# Mutations in a minibinder designed against an archaeal N-acetyltransferase

The target is an archaeal N-acetyltransferase, or possibly one domain of it. Its site spans several strands, the neighbouring loops and a short stretch of helix, mixing nonpolar side chains with charged ones.

Target sequence: MNLNWVIGLAPKDLDPLWSQAVIDLFMTETKEKYLTSTLRSLPVEPWAANLFLVDGTGPENLQGLMWTSKLSPEIIRVVAFVIRSELQGNGWGSQCWGHFVTAAKQSGFSMVQLEVRSENTRAIEFYKRRGLEVITQIKGYYKSGLGLMMRGPI

Starting binder, 92 residues: MSKKEKSIKELEEIAEELQDFEDQYFRNTAILFINFMIKIIQGDATDQIIEFYKEEFKYFKEYYKEKKSKNSKNYDILVKMYNILMKSVKSE

Structure prediction before any mutation:
């Protein structure tokens, strides 16, 4: 297997098989249900930080993804950052983040924002090591549990 | 019920309506802004948070204003949220 992060498709450019692969990944790893139409309408533009983790060329080989969206001219928001759980803890997240930061700096962003479940201590520590800090708690964002909004410099 | 308490209840009712939205990006982002607006009404937001919110909400609302010819529902919700906040802070 030759697992690599590659520049992937924007949501609007997914064909039905790629859409289903992404929907299945989100359901498996985050329990978020997407319809094809709502997935394709995500405000993620085509760009260098649309990142797919793949071990082949087809949608059946999708193992993770990152999508980001412009929240403001200066702030990029992580909309999705998912890696299959069996691949976590192997540096794939750090590698993705490195590619994302490079692309975001080149595009003129100075801050990154994201939301995370308060119970997801592993993700929170990952983001803290990347310089993000908890800015506020968010009620009602997740169906169960408290959400956190985190921000940091790029 | 005070004006502030009424405004907070109205924002919370919008957040409840949003729970049924299939557009998860819009729902989640709108709920995030509702959280900020409630903090502002309660006097719990720092000046930096208020300034960040004002700039980011303006950008978010403008994005859906440009899309409203296809579907005005999202934009109308954001306008309603904004008007609730402005009634609460302007009455002082």
């Amino acid at each position: 297997m030759n697992l690599n992060w590659v520049i992937g498709l924007a949501p609007k450019d997914l064909d039905p098989l790629w859409s289903q692969a992404v929907i299945d990944l989100f359901m498996t790893e985050t329990k978020e249900k997407y319809l094809t139409s709502t997935l394709r309408s995500l405000p993620v533009e085509p760009w260098a930080a649309n990142l797919f983790l793949v071990d082949g060329t087809g949608p059946e080989n999708l193992q993770g993804l990152m999508w980001t969206s412009k929240l403001s001219p200066e702030i990029i928001r992580v909309v999705a950052f998912v890696i299959r759980s069996e691949l976590q803890g192997n540096g794939w997240g750090s590698q993705c983040w490195g590619h994302f930061v490079t692309a975001a700096k080149q595009s003129g962003f100075s801050m990154v924002q994201l939301e995370v479940r308060s119970e997801n201590t592993r993700a929170i520590e990952f983001y803290k090591r990347r310089g993000l800090e908890v800015i506020t708690q968010i009620k009602g964002y997740y169906k169960s549990g408290l959400g956190l909004m985190m921000r940091g410099p790029i | 019920m005070s004006k502030k308490e009424k405004s907070i209840k109205e924002l919370e009712e919008i957040a409840e309506e949003l729970q049924d939205f299939e557009d998860q990006y819009f729902r989640n982002t709108a709920i995030l802004f509702i959280n900020f607006m409630i903090k502002i009404i309660q006097g719990d937001a720092t000046d930096q948070i208020i300034e960040f919110y004002k700039e980011e909400f303006k950008y978010f609302k403008e994005y859906y204003k440009e899309k409203k010819s296809k579907n005005s529902k999202n934009y109308d919700i954001l306008v309603k949220m904004y008007n609730i906040l402005m009634k609460s802070v302007k009455s002082e």

The binder meets the site mainly through its second and third helices. Every structure and outcome here comes from a prediction model, and none from an experiment. Each design mutates the incumbent, the best binder so far, and is compared with it.

## Design 1: Y25H

Y25H is predicted to diminish binding sharply. Binder Y25, in helix 2, rests against target L42, P43 and V79, whereas the histidine variant cannot be placed confidently on the target. The smaller, more polar ring probably covers this nonpolar patch poorly. The starting binder remains the incumbent.

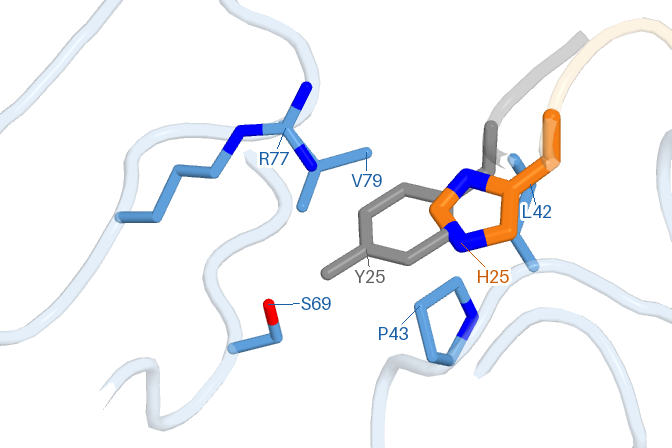
Y25H beside target L42, P43 and V79, with the old side chain in gray, the new one in orange and target residues in blue. The close-ups each come from a single predicted structure, whose polar contacts are dashed; the description keeps to bonds found in a majority of the models.

## Design 2: F36D

F36D is expected to hurt badly and is dropped. Binder F36, in helix 2, lies against target M149, and with aspartate there the model finds no reliable arrangement for the complex. A short, charged side chain is likely a poor partner for methionine.

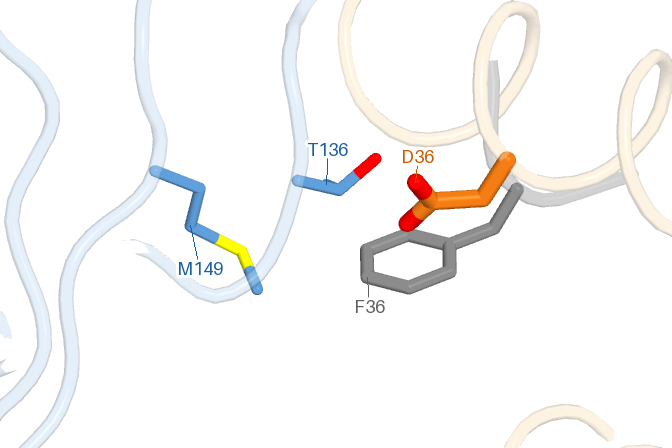
F36D overlaid on the incumbent's pose, near target T136 and M149.

## Design 3: F36L/F52H

With F36L/F52H, the design is expected to be a much stronger binder and becomes the incumbent. Leucine preserves the nonpolar contact with target M149. In helix 3, binder F52 leans on target R151, which histidine only grazes, and elsewhere binder L32 picks up target Y141. The smaller side chains may let the helices settle more closely, but neither mutation can be credited alone.

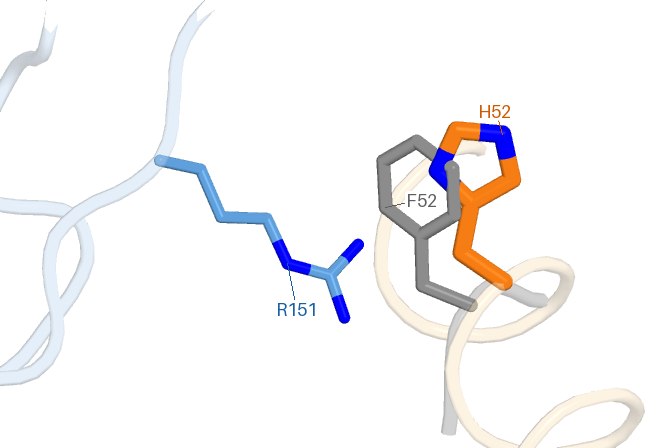
F52H next to target R151.

## Design 4: Y25E

Y25E is far inferior by the score and is discarded. The tyrosine's contacts with target L42, P43 and V79 give way to an uncertain binding mode. As with histidine, a more polar replacement appears unable to stand in for the large aromatic surface.

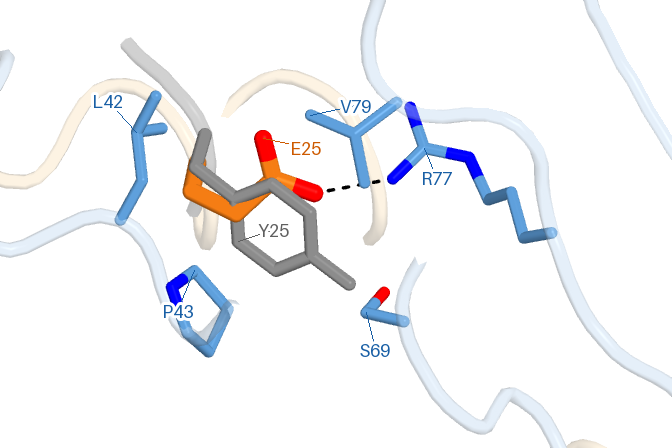
Y25E among target L42, P43, R77 and V79.

## Design 5: N28K

N28K is expected to enhance affinity and is carried forward. Binder N28, in helix 2, sits against target Y141. Lysine keeps that contact and adds a salt bridge to target E32, although binder I31 loses its own contact with Y141. Lysine plausibly suits this spot because its hydrocarbon stem can lie along the ring while its charged tip reaches the acid.

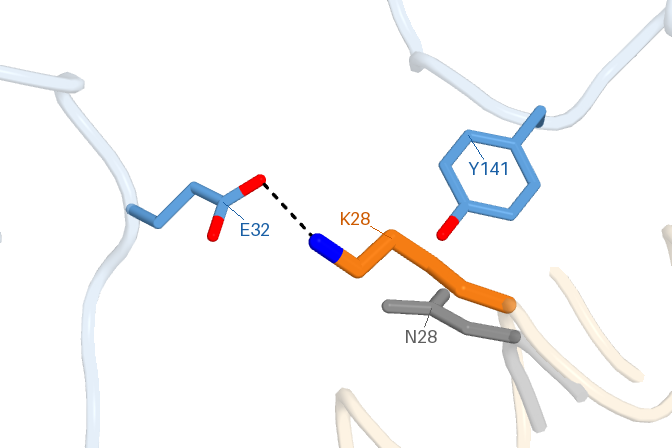
N28K with target E32 and Y141.

## Design 6: R27E

R27E is expected to make a weaker binder, so the incumbent stands. Binder R27, in helix 2, only brushes target G140, Y141 and K143, and glutamate makes no lasting contact. The variant even gains a salt bridge from binder D20 to target K143 and a hydrogen bond from binder H52 to target R151. The contacts do not account for the decline.

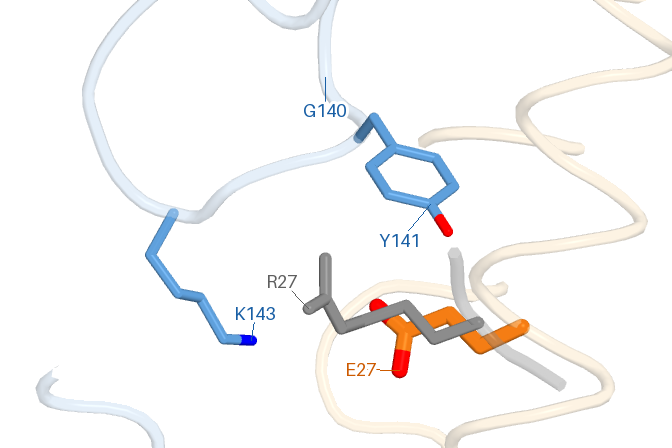
R27E near target G140, Y141 and K143.

## Design 7: L36E/E55Q

The pair L36E/E55Q is predicted to diminish binding greatly and is not kept. Glutamate at binder position 36 scarcely reaches target T136 and M149, and glutamine at 55, in helix 3, gives up the contacts with target S72 and P73. Binder L32 also loses M149, and binder Q24 loses its hydrogen bond to the backbone of target K33. Gains elsewhere do not compensate. The result echoes F36D in suggesting that an acid is unwelcome beside M149, though E55Q may contribute.

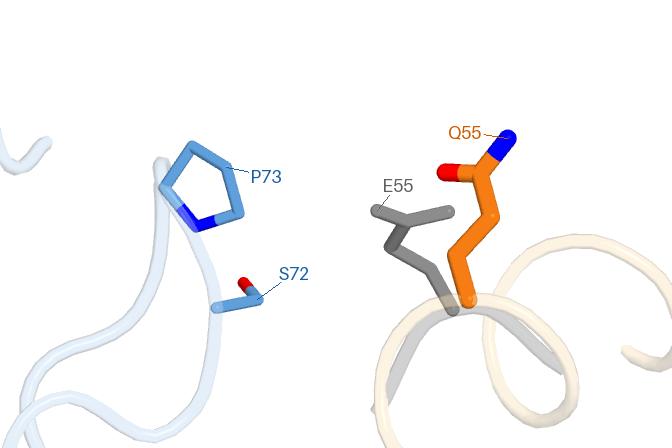
E55Q beside target S72 and P73.

## Design 8: N35V

A large drop in affinity is expected from N35V, which is set aside. Binder N35, in helix 2, both touches target I138 and hydrogen-bonds to the backbone of target K139. Valine retains only the I138 contact. The missing hydrogen bond is the likely cost, and valine's modest helix propensity may add to it.

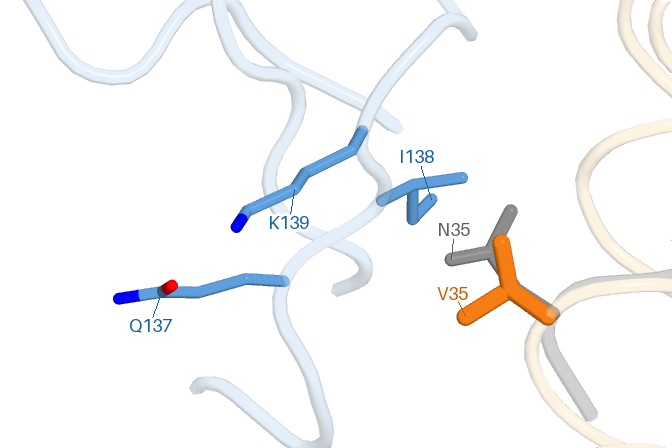
N35V alongside target Q137, I138 and K139.

## Design 9: K28L/Y59Q

K28L/Y59Q is expected to hurt considerably, leaving the incumbent in place. Leucine still meets target Y141 but cannot form the salt bridge with target E32. In helix 3, binder Y59 lies across target K70 and S72, whereas glutamine merely skims target L71 and P73. Binder L32 also parts from target E115. Both mutations remove interactions, so their shares of the loss are unknown.

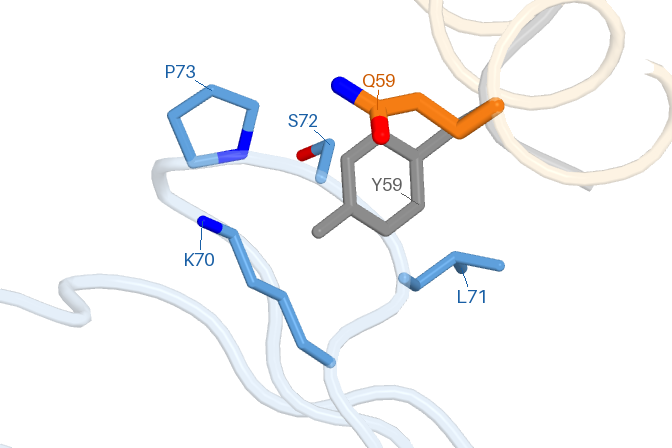
Y59Q beside target K70, L71, S72 and P73.

## Design 10: L32Y

By the score, L32Y is far inferior, and it is rejected. Binder L32, in the middle of helix 2, nestles among target E115, I138, Y141 and M149. Tyrosine keeps the last three, loses E115, and both touches and hydrogen-bonds to target Q113. Binder H52 also comes to rest on target R151. The added contacts do not explain the result, but the bulkier, polar-tipped ring may fit this hollow less well.

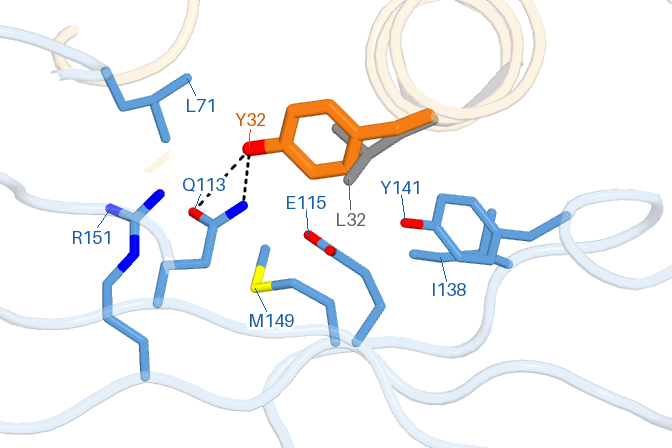
L32Y surrounded by target Q113, E115, I138, Y141 and M149.

## Design 11: L32Y/H52E

L32Y/H52E is expected to reduce affinity markedly and is not adopted. Tyrosine again hydrogen-bonds to target Q113, now losing target I138 as well as E115. Binder position 52 trades a contact with target I75 for a salt bridge to target R151. Binder Y63 gains a hydrogen bond to the backbone of target S41, while binder Q24 loses its bond to target K33. The new ion pair does not rescue the tyrosine variant, and its effect alone is untested.

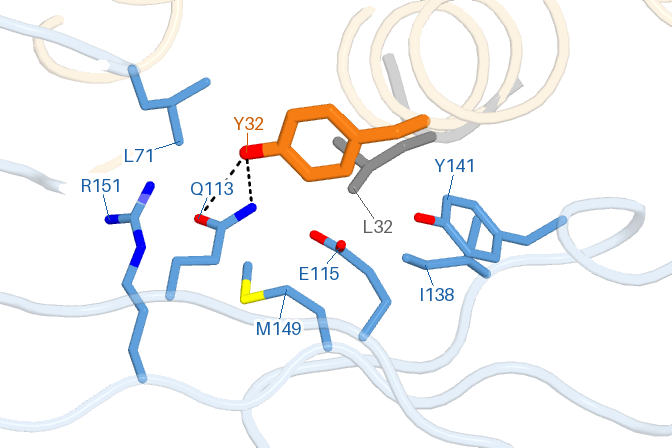
L32Y with target Q113, I138, Y141, M149 and R151.

## Design 12: E12S/K28F

E12S/K28F is predicted to diminish binding, and the incumbent is retained. Binder position 12, in helix 1, makes no persistent target contact with either residue. Phenylalanine at 28 lies against target E32 and Y141 but forfeits the salt bridge, and binder L32 loses target E115. Binder Q24 gains a hydrogen bond to target T38, and binder I31 regains Y141. Losing the charge pair is the likeliest cause, although E12S is not tested separately.

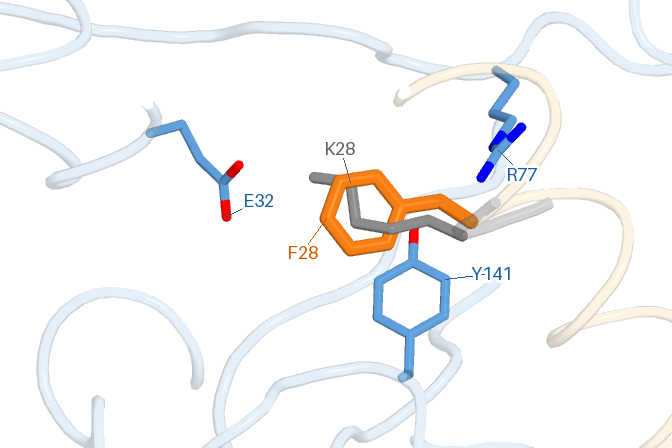
K28F near target E32, R77 and Y141.

## Design 13: L32A

L32A is expected to give a much weaker binder and is abandoned. Alanine still touches target I138 and Y141 but no longer reaches target E115 or M149, and binder I49 loses target I135. Together with the tyrosine variants, this suggests a hollow that needs filling by a side chain of about leucine's size.

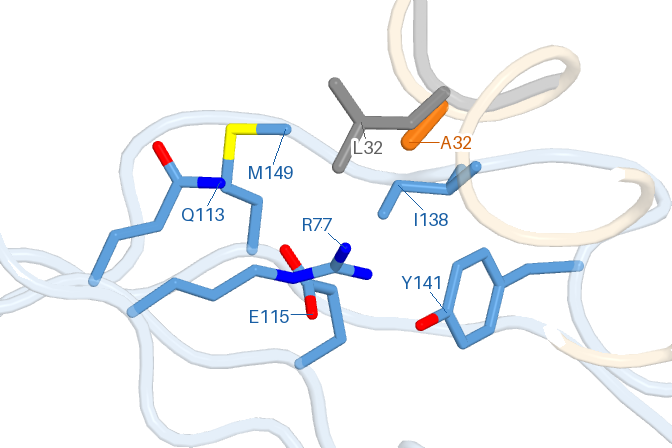
L32A among target E115, I138, Y141 and M149.

## Design 14: Y25E

Y25E, now made on the incumbent carrying K28, is expected to hurt severely and is again discarded. This time the complex can be modelled: glutamate touches target L42 and P43 and forms a salt bridge with target R77. It loses target V79, however, while binder Q24 and T29 no longer nestle against target Y34 and R77, respectively. The salt bridge appears to be a poor exchange for the aromatic ring.

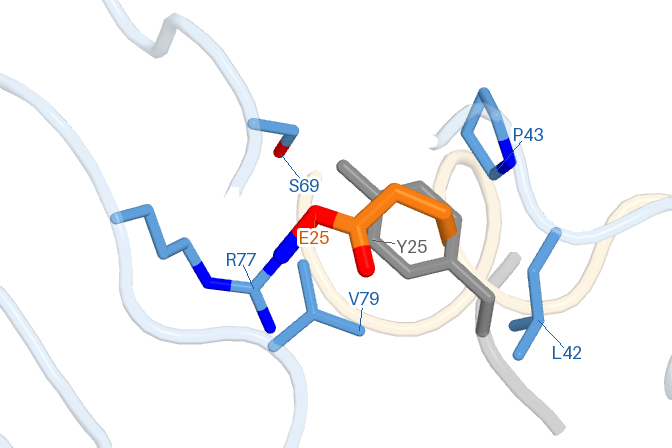
Y25E with target L42, P43, R77 and V79.

## Design 15: Q42R

Q42R is predicted to boost binding and yields a new incumbent. Neither glutamine nor arginine at this helix 2 position holds a contact with the target. The only change at the interface brings binder R27 near target K143, a pairing of like charges. The contacts leave the gain unexplained, and it may be indirect.

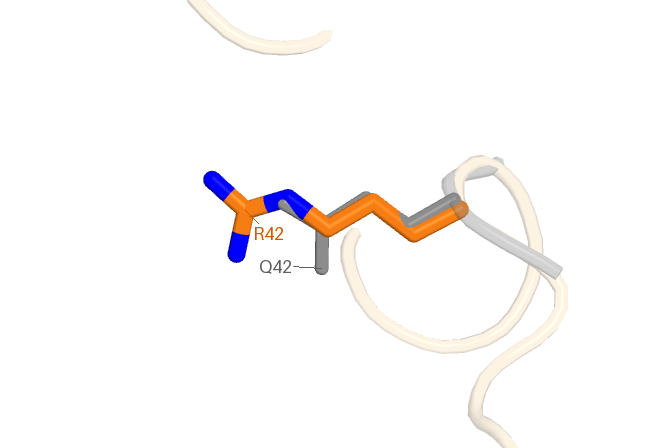
Q42R, with no target residue close enough to be drawn.

## Design 16: E13K/E51R

E13K/E51R is expected to leave affinity about the same, so the incumbent stays. Binder positions 13 and 51, in helices 1 and 3, have no sustained target contact before or after. Binder Q24 gains a hydrogen bond to target T38, and binder E55 loses target S72. This pair of charge reversals seems to be tolerated because neither residue engages the site.

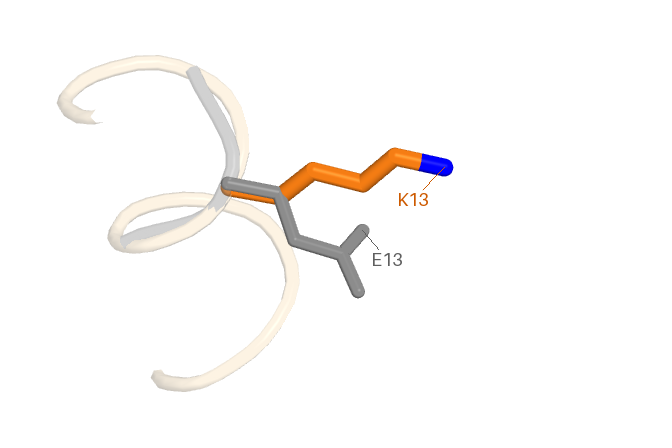
E13K, with no target residue near enough to be shown.

## The final design

The best binder is design 15, which carries N28K/F36L/Q42R/F52H. It is predicted to bind far better than the starting binder, and its interface is modelled with confidence.

Final sequence: MSKKEKSIKELEEIAEELQDFEDQYFRKTAILFINLMIKIIRGDATDQIIEHYKEEFKYFKEYYKEKKSKNSKNYDILVKMYNILMKSVKSE

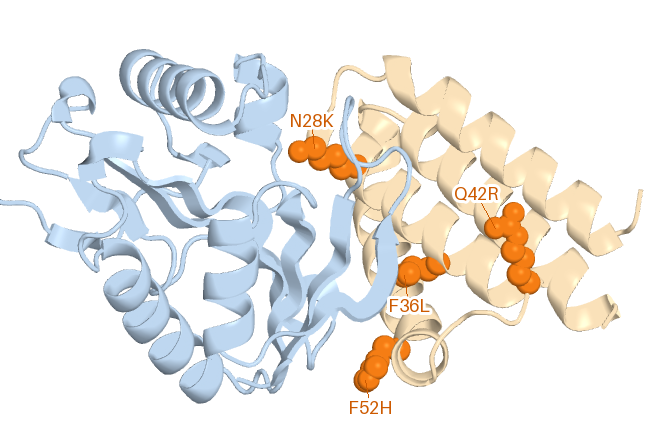
The whole final complex, with the target in pale blue, the binder in pale orange and the side chains that differ from the start as orange spheres.

## What the target wants from a binder

The predictions favor an interface carried by binder helix 2. Position 25 does best with tyrosine over target L42, P43 and V79. Position 32 prefers leucine among target E115, I138, Y141 and M149, and position 36 a nonpolar side chain against M149. Two polar interactions complement these: binder K28 pairs with target E32 while lying on Y141, and binder N35 hydrogen-bonds to the backbone of target K139.

Helix 3 provides support, with binder Y59 on target K70, binder E55 on target S72 and P73, and binder E56 paired with target R151, although none of these is tested alone. Leucine at 36 and histidine at 52 are favored as a pair. Arginine is preferred to glutamate at 27 and to glutamine at 42, for reasons the contacts do not reveal.

The predictions argue against histidine or glutamate at binder position 25, acids at 36, alanine or tyrosine at 32, and valine at 35. Designs that replace K28 with a nonpolar residue also fare worse. In these models, a new salt bridge or hydrogen bond does not repay the loss of a well-fitting nonpolar contact.